Engineer: The target is a NIPSNAP domain-containing protein from Chloroflexota, possibly just one domain of it, with this sequence: MIVERLVFTAKFGQGDTVVTAFKEWQERFNARFGLSARLLVDVTGPMFTVVVENEYRDMAHMAEVGARERAFFAEPEFQQWFARWSNAVEQGARELYEVVA

The starting binder is a nanobody, numbered sequentially along its chain: QVQLQESGGGLVQPGGSLRLSCAASGDTSRIYLTGWYRQAPGHQRELVAVKFPNGYTDYTESVKGRFTISRDNARKMVYLQMNSLKPEDTAVYYCNALKILDFGTEFRFNNYWGQGTQVTVSS

Co-folded model of the target and the binder:
């Protein structure tokens, strides 16, 4: 099992914008990809951190879902959603973990 | 690293027009979207216009039909044509570029901003 964490650094005071956007993603688009994300925010550590955490069966499953997501990126529905929050983020990066227990 | 430089701001009367320009330099590969934002005194920075790679554009409601975002890829320029300007359009305007690296397992998401150009709409 692979855990993906998309780690975003939001602009000062804009973490709620990012959280709200990803809650909307789950409500509107979750069934399209068969995924359920966990949303995490900092309790300690760098302020205004938002983590979107997904699970995949393996790297092949992650690649398959990624291809379907990239195809969706051209649709106006995605682009309207993306524009509402992407400005609230300074940077983001992916972290991948293997579940060993 | 992307550097963005805005130009074309200034003082204009209500009903007038301005064209803002944004020159991109440095590593401009993998720019996913470009946009214009503005910030008036006492307000948060707000989206004005955004342009996606497939040509899709979106605008904040108050500028629809008056403002047009365009892009010249050969010159690495982004433009904002502003027509029928109103005093409410007075703000510092910022050019924005979002780079996404998505290659293999690598993913990076970085926003870049210019220094801003002042637009003042006043009699």
């Amino acid at each position: 099992m692979i855990v993906e964490r998309l780690v975003f650094t939001a602009k000062f005071g804009q973490g709620d914008t990012v959280v709200t956007a990803f809650k909307e993603w789950q409500e509107r688009f979750n069934a399209r990809f068969g995924l359920s994300a966990r949303l995490l925010v900092d309790v300690t550590g760098p302020m205004f951190t938002v983590v979107v955490e997904n699970e995949y069966r393996d790297m092949a499953h992650m690649a398959e879902v990624g291809a379907r997501e990239r195809a969706f990126f051209a649709e106006p529905e995605f682009q309207q959603w993306f524009a509402r929050w992407s400005n609230a983020v300074e940077q983001g990066a992916r972290e991948l973990y293997e579940v060993v227990a | 690293q992307v550097q963005l430089q805005e130009s074309g701001g200034g003082l204009v009367q209500p009903g007038g027009s301005l064209r803002l320009s944004c020159a991109a330099s440095g590593d401009t590969s993998r720019i996913y979207l470009t946009g214009w934002y503005r910030q008036a005194p006492g307000h948060q920075r707000e989206l004005v216009a955004v342009k996606f790679p497939n040509g899709y554009t979106d605008y904040t409601e108050s500028v629809k039909g008056r403002f047009t975002i365009s892009r010249d890829n050969a010159r690495k320029m982004v433009y904002l044509q502003m027509n029928s300007l109103k005093p409410e359009d007075t703000a510092v305007y910022y050019c924005n570029a979002l780079k996404i690296l998505d290659f293999g397992t690598e993913f990076r998401f970085n926003n870049y901003w210019g220094q801003g150009t002042q637009v003042t709409v006043s009699s």

Where does it sit?

Analyst: Across a helical stretch of the target that includes Gln79, Phe82 and Ala83, and along the strand from Glu90 to Leu96. The structures and binding outcomes here are all computed, and none is measured. Each variant is compared with the parent sequence, the best design up to that point.

Engineer: In the binder's CDR3, Phe107 packs against the target's Leu6, Ala93 and Arg94 and pairs backbones with Arg94. Asn111 hydrogen-bonds to the backbone of the target's Ser86, Val89 and Glu90. If I skip F107Y with N111L, do I miss a better predicted binder?

Analyst: No, predicted binding falls sharply, and no reliable pose emerges. Leucine's side chain cannot hydrogen-bond, and tyrosine brings a hydroxyl to a largely nonpolar contact, so either change could be responsible.

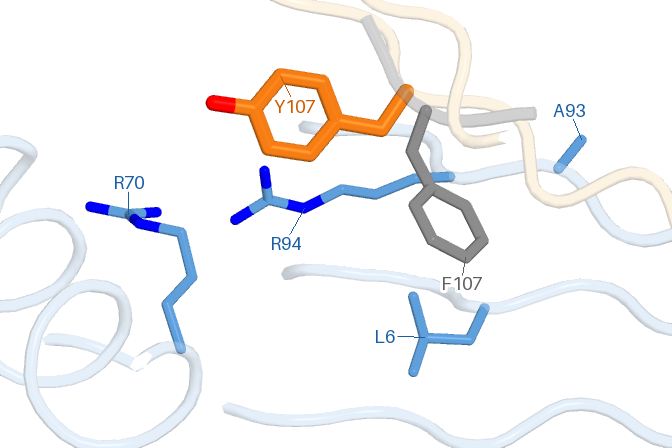
F107Y near the target's Leu6, Arg70, Ala93 and Arg94, with the old side chain gray, the new one orange and target residues blue. Each close-up shows one of several predicted models, with close polar atoms joined by dashes; some don't hold up in repeat predictions, and the text doesn't count them.

Engineer: The binder's Tyr32 in CDR1 and Leu98 in CDR3 both rest on the target's Phe82, and its Thr105 on Leu96. What would you anticipate from Y32R, L98F and T105L?

Analyst: A decline in predicted binding, with the placement uncertain. A charge and a bulkier side chain arriving together beside Phe82 may disrupt the packing there.

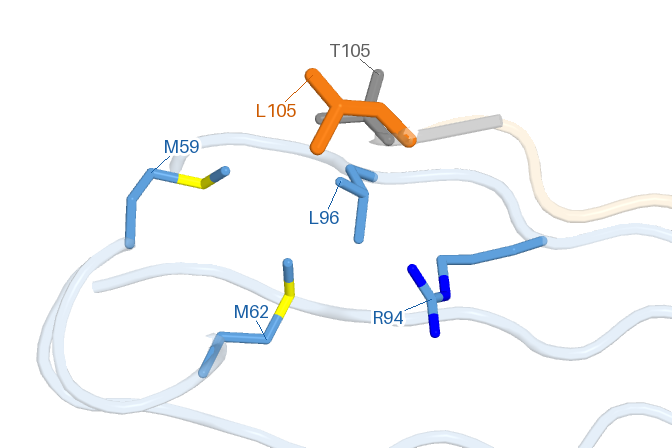
T105L with the target's Met59, Met62, Arg94 and Leu96.

Engineer: The binder's Tyr56, in CDR2, lies against the target's Gln79 and Gln80 and hydrogen-bonds to the latter. Does the model improve with Y56E plus F107L, at the strand contact?

Analyst: It appears not; predicted binding is far worse, and there is no trustworthy pose. Both changes remove an aromatic ring, so lost packing is a plausible cause.

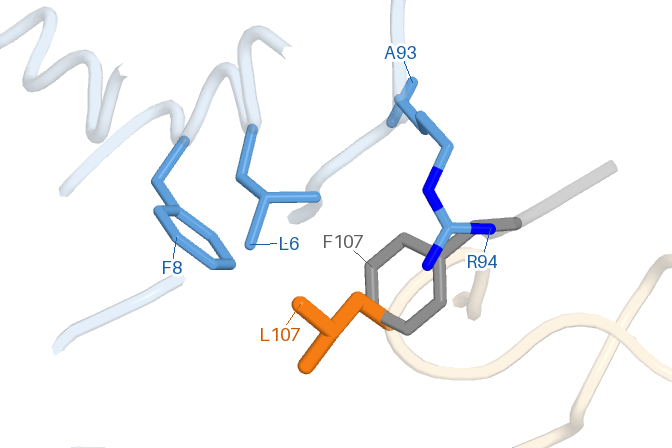
F107L, laid onto the parent's pose, with the target's Leu6, Phe8, Ala93 and Arg94.

Engineer: The binder's Phe52, also in CDR2, covers the target's Gln79, Phe82 and Ala83. Does F52N, with F107V at the strand, favour or disfavour binding?

Analyst: The prediction strongly disfavours it and leaves the docking unresolved. These smaller side chains probably leave gaps at both helix and strand.

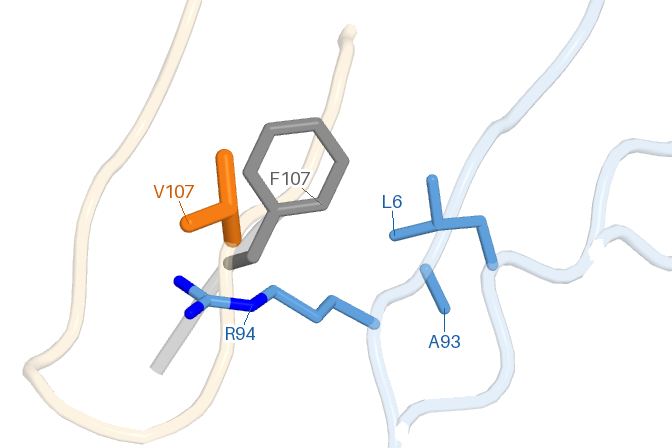
F107V with the target's Leu6, Ala93 and Arg94.

Engineer: The binder's Val50 grazes the target's Ala83, and its Asn54 hydrogen-bonds to Gln79 and the Ala74 backbone. Its Phe109 nestles among Phe8, Phe82, Trp85, Ser86, Val89, Gln91 and Gly92, pairing backbones with Gly92. Do V50M, N54G and F109W raise, lower or preserve predicted binding?

Analyst: They lower it, and the pose is doubtful. Tryptophan may be too large for that pocket, but glycine also gives up the asparagine's hydrogen-bonding group, so the blame stays open.

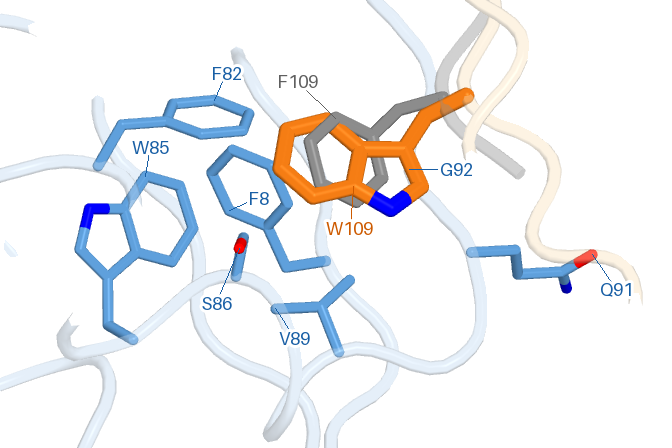
F109W among the target's Phe8, Phe82, Trp85, Ser86, Val89, Gln91 and Gly92.

Engineer: The binder's Asn110 only brushes the target's Glu90 and Gln91. Which way does N110Y, with F107W at the Leu6, Ala93 and Arg94 contact, push predicted binding?

Analyst: It stays about level, so the parent sequence stands. Trp107 keeps those packing partners, adds Gly92 and moves its backbone bond there, while Tyr110 finds no lasting contact. The binder's Thr105 and Phe109 gain backbone bonds to the strand, and Tyr56 reaches Pro76. However, its Phe52 leaves Phe82, Thr105 leaves Leu96, and Asp102 loses a salt bridge to Arg94. The gains and losses seem to cancel.

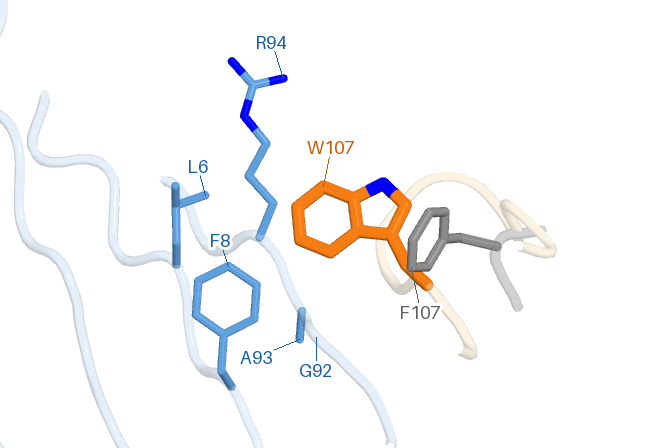
F107W, with the old binder laid onto the new pose, beside the target's Leu6, Phe8, Gly92, Ala93 and Arg94.

Engineer: F52W and T105F enlarge the binder's contacts with the helix around the target's Phe82 and with Leu96. Would leaving them off the panel cost me a better binder?

Analyst: No, binding is predicted to be much weaker, with no dependable pose. One or both rings may be too bulky.

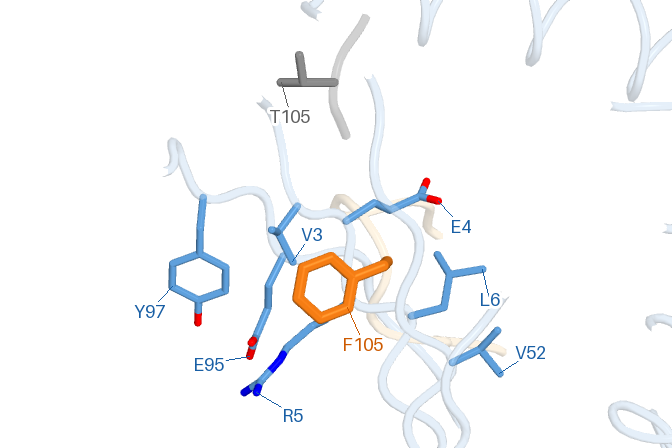
T105F, laid onto the parent's pose, near the target's Val3, Arg5, Leu6, Glu95 and Tyr97.

Engineer: The binder's Arg108 just touches the target's Gly92. What do you expect from R108E, with F52V at the helix contact?

Analyst: Weaker predicted binding and an unsettled pose. Valine probably covers less of the helix than phenylalanine, though the charge reversal may contribute.

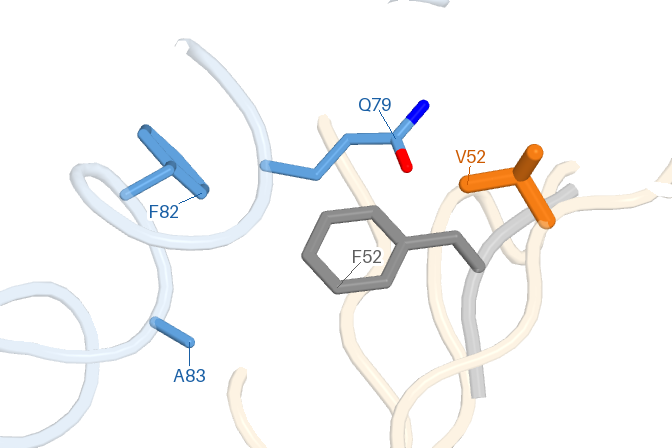
F52V with the target's Gln79, Phe82 and Ala83.

Engineer: F52W and Y56K replace the CDR2 rings that lie along the target's Gln79 to Ala83. Is that a better binder?

Analyst: Apparently not; modelled binding drops steeply, and the placement is unreliable. F52W has now appeared in two poor variants, which makes it suspect, but lysine also removes the ring against Gln79 and Gln80.

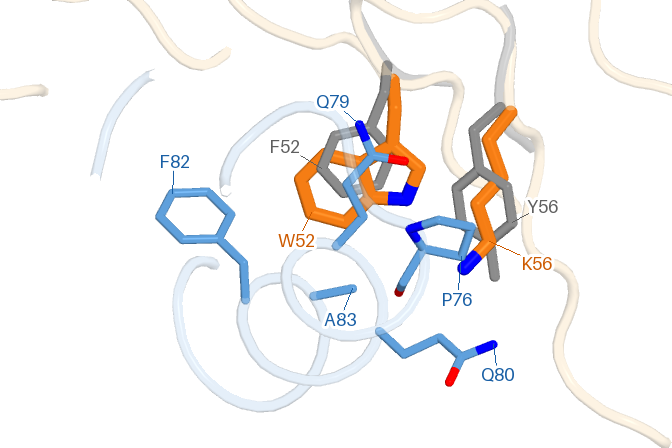
F52W and Y56K, laid onto the parent's pose, with the target's Pro76, Gln79, Gln80, Phe82 and Ala83.

Engineer: The binder's Tyr32 and Phe52 share the target's Phe82. How does the prediction view Y32M with F52Q?

Analyst: Very unfavourably, and without a convincing pose. Flexible chains may be poor substitutes for flat rings against this aromatic surface.

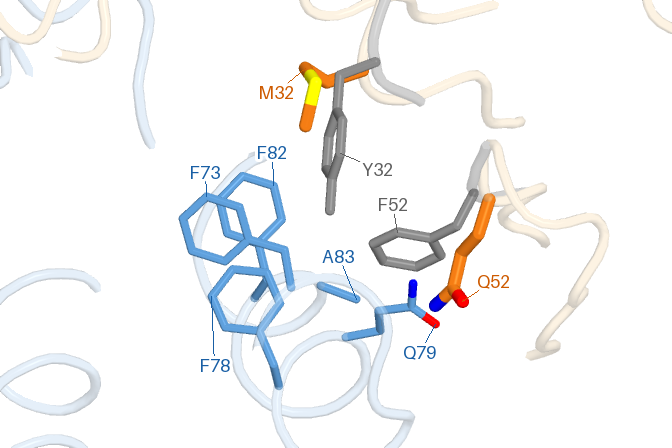
F52Q and Y32M, laid onto the parent's pose, with the target's Phe73, Phe78, Gln79, Phe82 and Ala83.

Engineer: F107W and F109M alter the binder's contact near the target's Arg94 and its neighbour in the Phe8 and Val89 pocket. Does predicted binding rise, fall or hold?

Analyst: It rises, and this becomes the parent sequence. Trp107 packs on the target's Phe8, Gly92, Ala93 and Arg94, keeping the backbone bond to Arg94. Met109 touches Phe8, Val89 and Gly92 and stays paired with Gly92. The binder's Thr105 gains a backbone hydrogen bond to Arg94, while Asp102 loses its salt bridge. F107W with N110Y was neutral, so perhaps flexible methionine helps the larger ring settle, though neither change is tested alone.

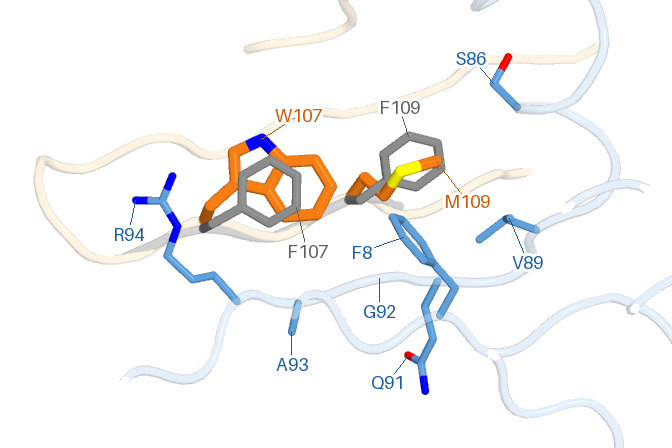
F109M and F107W with the target's Phe8, Ser86, Val89, Gln91, Gly92, Ala93 and Arg94.

Engineer: The binder's Tyr32 still meets the target's Phe82, and its Asn111 the backbone from Ser86 to Glu90. Where do Y32K and N111T send predicted binding?

Analyst: Far downward, with no clear pose. Threonine may not reach the backbone groups that asparagine bridges, and lysine replaces a ring with a charge.

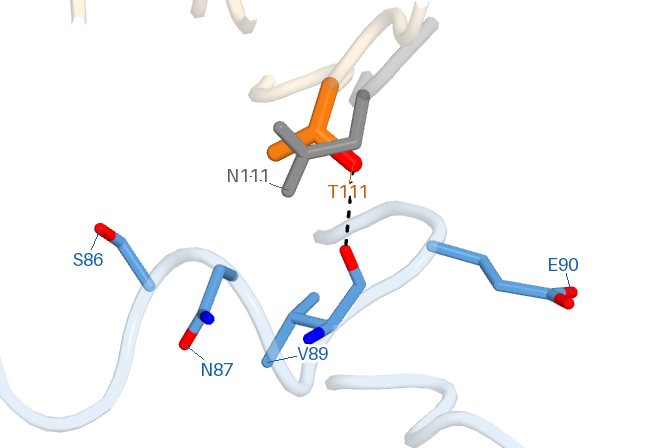
N111T with the target's Ser86, Asn87, Val89 and Glu90.

Engineer: The binder's Gly104 skims the target's Arg94. I'm tempted to drop G104T combined with Y32I and F52Q at the Phe82 contacts. Should I keep it?

Analyst: No, predicted binding declines heavily, and the docking is uncertain. Losing both rings again is a likely reason, and threonine could also restrict the loop.

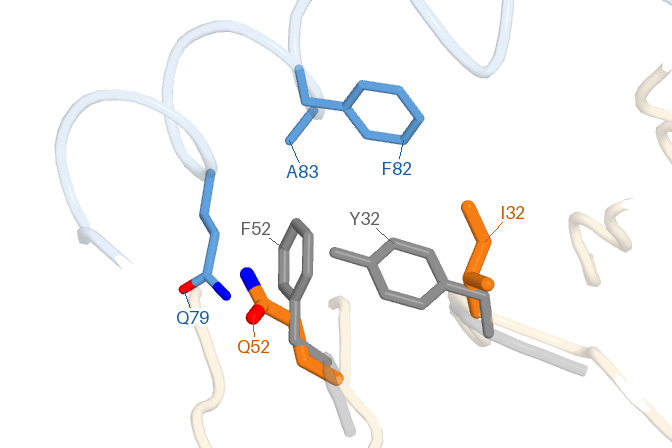
F52Q and Y32I, laid onto the parent's pose, with the target's Gln79, Phe82 and Ala83.

Engineer: The binder's Arg108 now lightly touches the target's Gly92 and Ala93. What would R108T do, with Y32W at the Phe82 contact?

Analyst: Reduce predicted binding. Trp32 packs on the target's Phe78 as well as Phe82, and Thr108 on Ala93, so the contacts don't explain the loss.

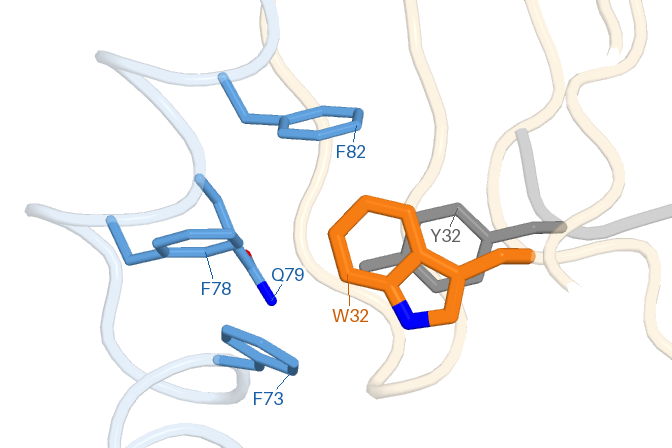
Y32W with the target's Phe73, Phe78, Gln79 and Phe82.

Engineer: The binder's Leu98 rests on the target's Phe82, and its Asn110 sits at the fringe of Glu90 and Gln91. Is it improved by L98N with N110Y?

Analyst: It appears so in the prediction, and both are carried forward. Asn98 still packs on Phe82, and Tyr110 remains peripheral. The binder's Tyr32 gains packing on Phe78 and a hydrogen bond to the Phe73 backbone, and its Leu33 takes up Ala83 as Phe52 leaves it. The benefit may be indirect, with CDR1 settling closer to the target.

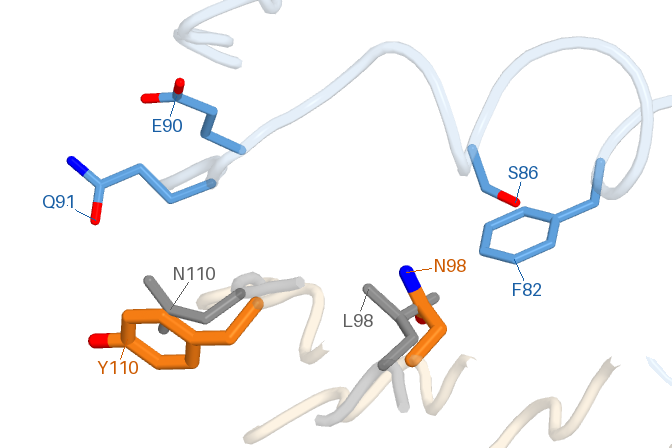
L98N and N110Y with the target's Phe82, Ser86, Glu90 and Gln91.

Engineer: The binder's Leu33 lies on the target's Phe82 and Ala83, and its Phe103 has no stable partner. Its Thr105 packs on Leu96 and makes a backbone hydrogen bond to Arg94. Are L33M, F103T and T105E favourable or unfavourable?

Analyst: Favourable for predicted binding, so they join the parent sequence. Met33 keeps the same partners, and Thr103 stays free. Glu105 loses Leu96 but keeps the Arg94 bond, and the binder's Gly104 adds another, while Met109 stops packing on Gly92. A negative charge may suit the surroundings of Arg94, but Glu105 shows no salt bridge, and the credit can't be divided.

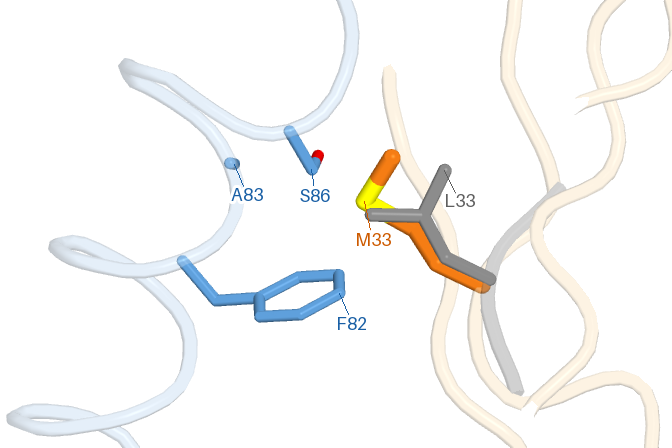
L33M with the target's Phe82, Ala83 and Ser86.

Engineer: Which design comes out best overall?

Analyst: That last one, carrying L33M, L98N, F103T, T105E, F107W, F109M and N110Y. It is predicted to bind far better than the start, with a confidently modelled interface: QVQLQESGGGLVQPGGSLRLSCAASGDTSRIYMTGWYRQAPGHQRELVAVKFPNGYTDYTESVKGRFTISRDNARKMVYLQMNSLKPEDTAVYYCNANKILDTGEEWRMYNYWGQGTQVTVSS

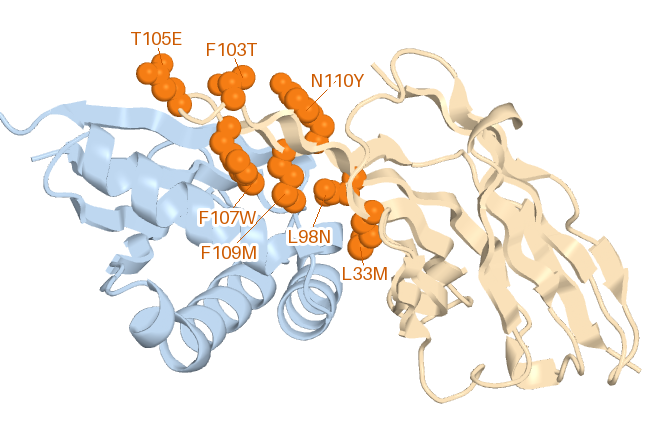
The whole final complex, with the target pale blue, the binder pale orange and side chains that differ from the start as orange spheres.

Engineer: So what does this target want from a binder?

Analyst: The predictions favour a CDR3 that pairs backbones with the target's Glu90, Gly92 and Arg94. Along it, they favour a large aromatic at binder position 107, with tryptophan alongside a flexible, nonpolar methionine at 109, which in the final model packs on Phe82, Trp85, Ser86 and Val89. Asparagine at 111 supplies hydrogen bonds to the Ser86 and Val89 backbone, and the binder's Asp102 ends up in a salt bridge with Arg70.

On the helical side, they favour surrounding the target's Phe82 with the binder's Tyr32, Met33, Phe52, Asn98 and Ile100, while Tyr56 covers Pro76, Gln79 and Gln80. Every variant replacing Tyr32, Phe52, Tyr56 or Asn111 is predicted to bind worse, as are those with leucine, valine or tyrosine at 107 or tryptophan at 109. These changes always came with others, so the individual blame is uncertain, but they are the ones the predictions suggest avoiding.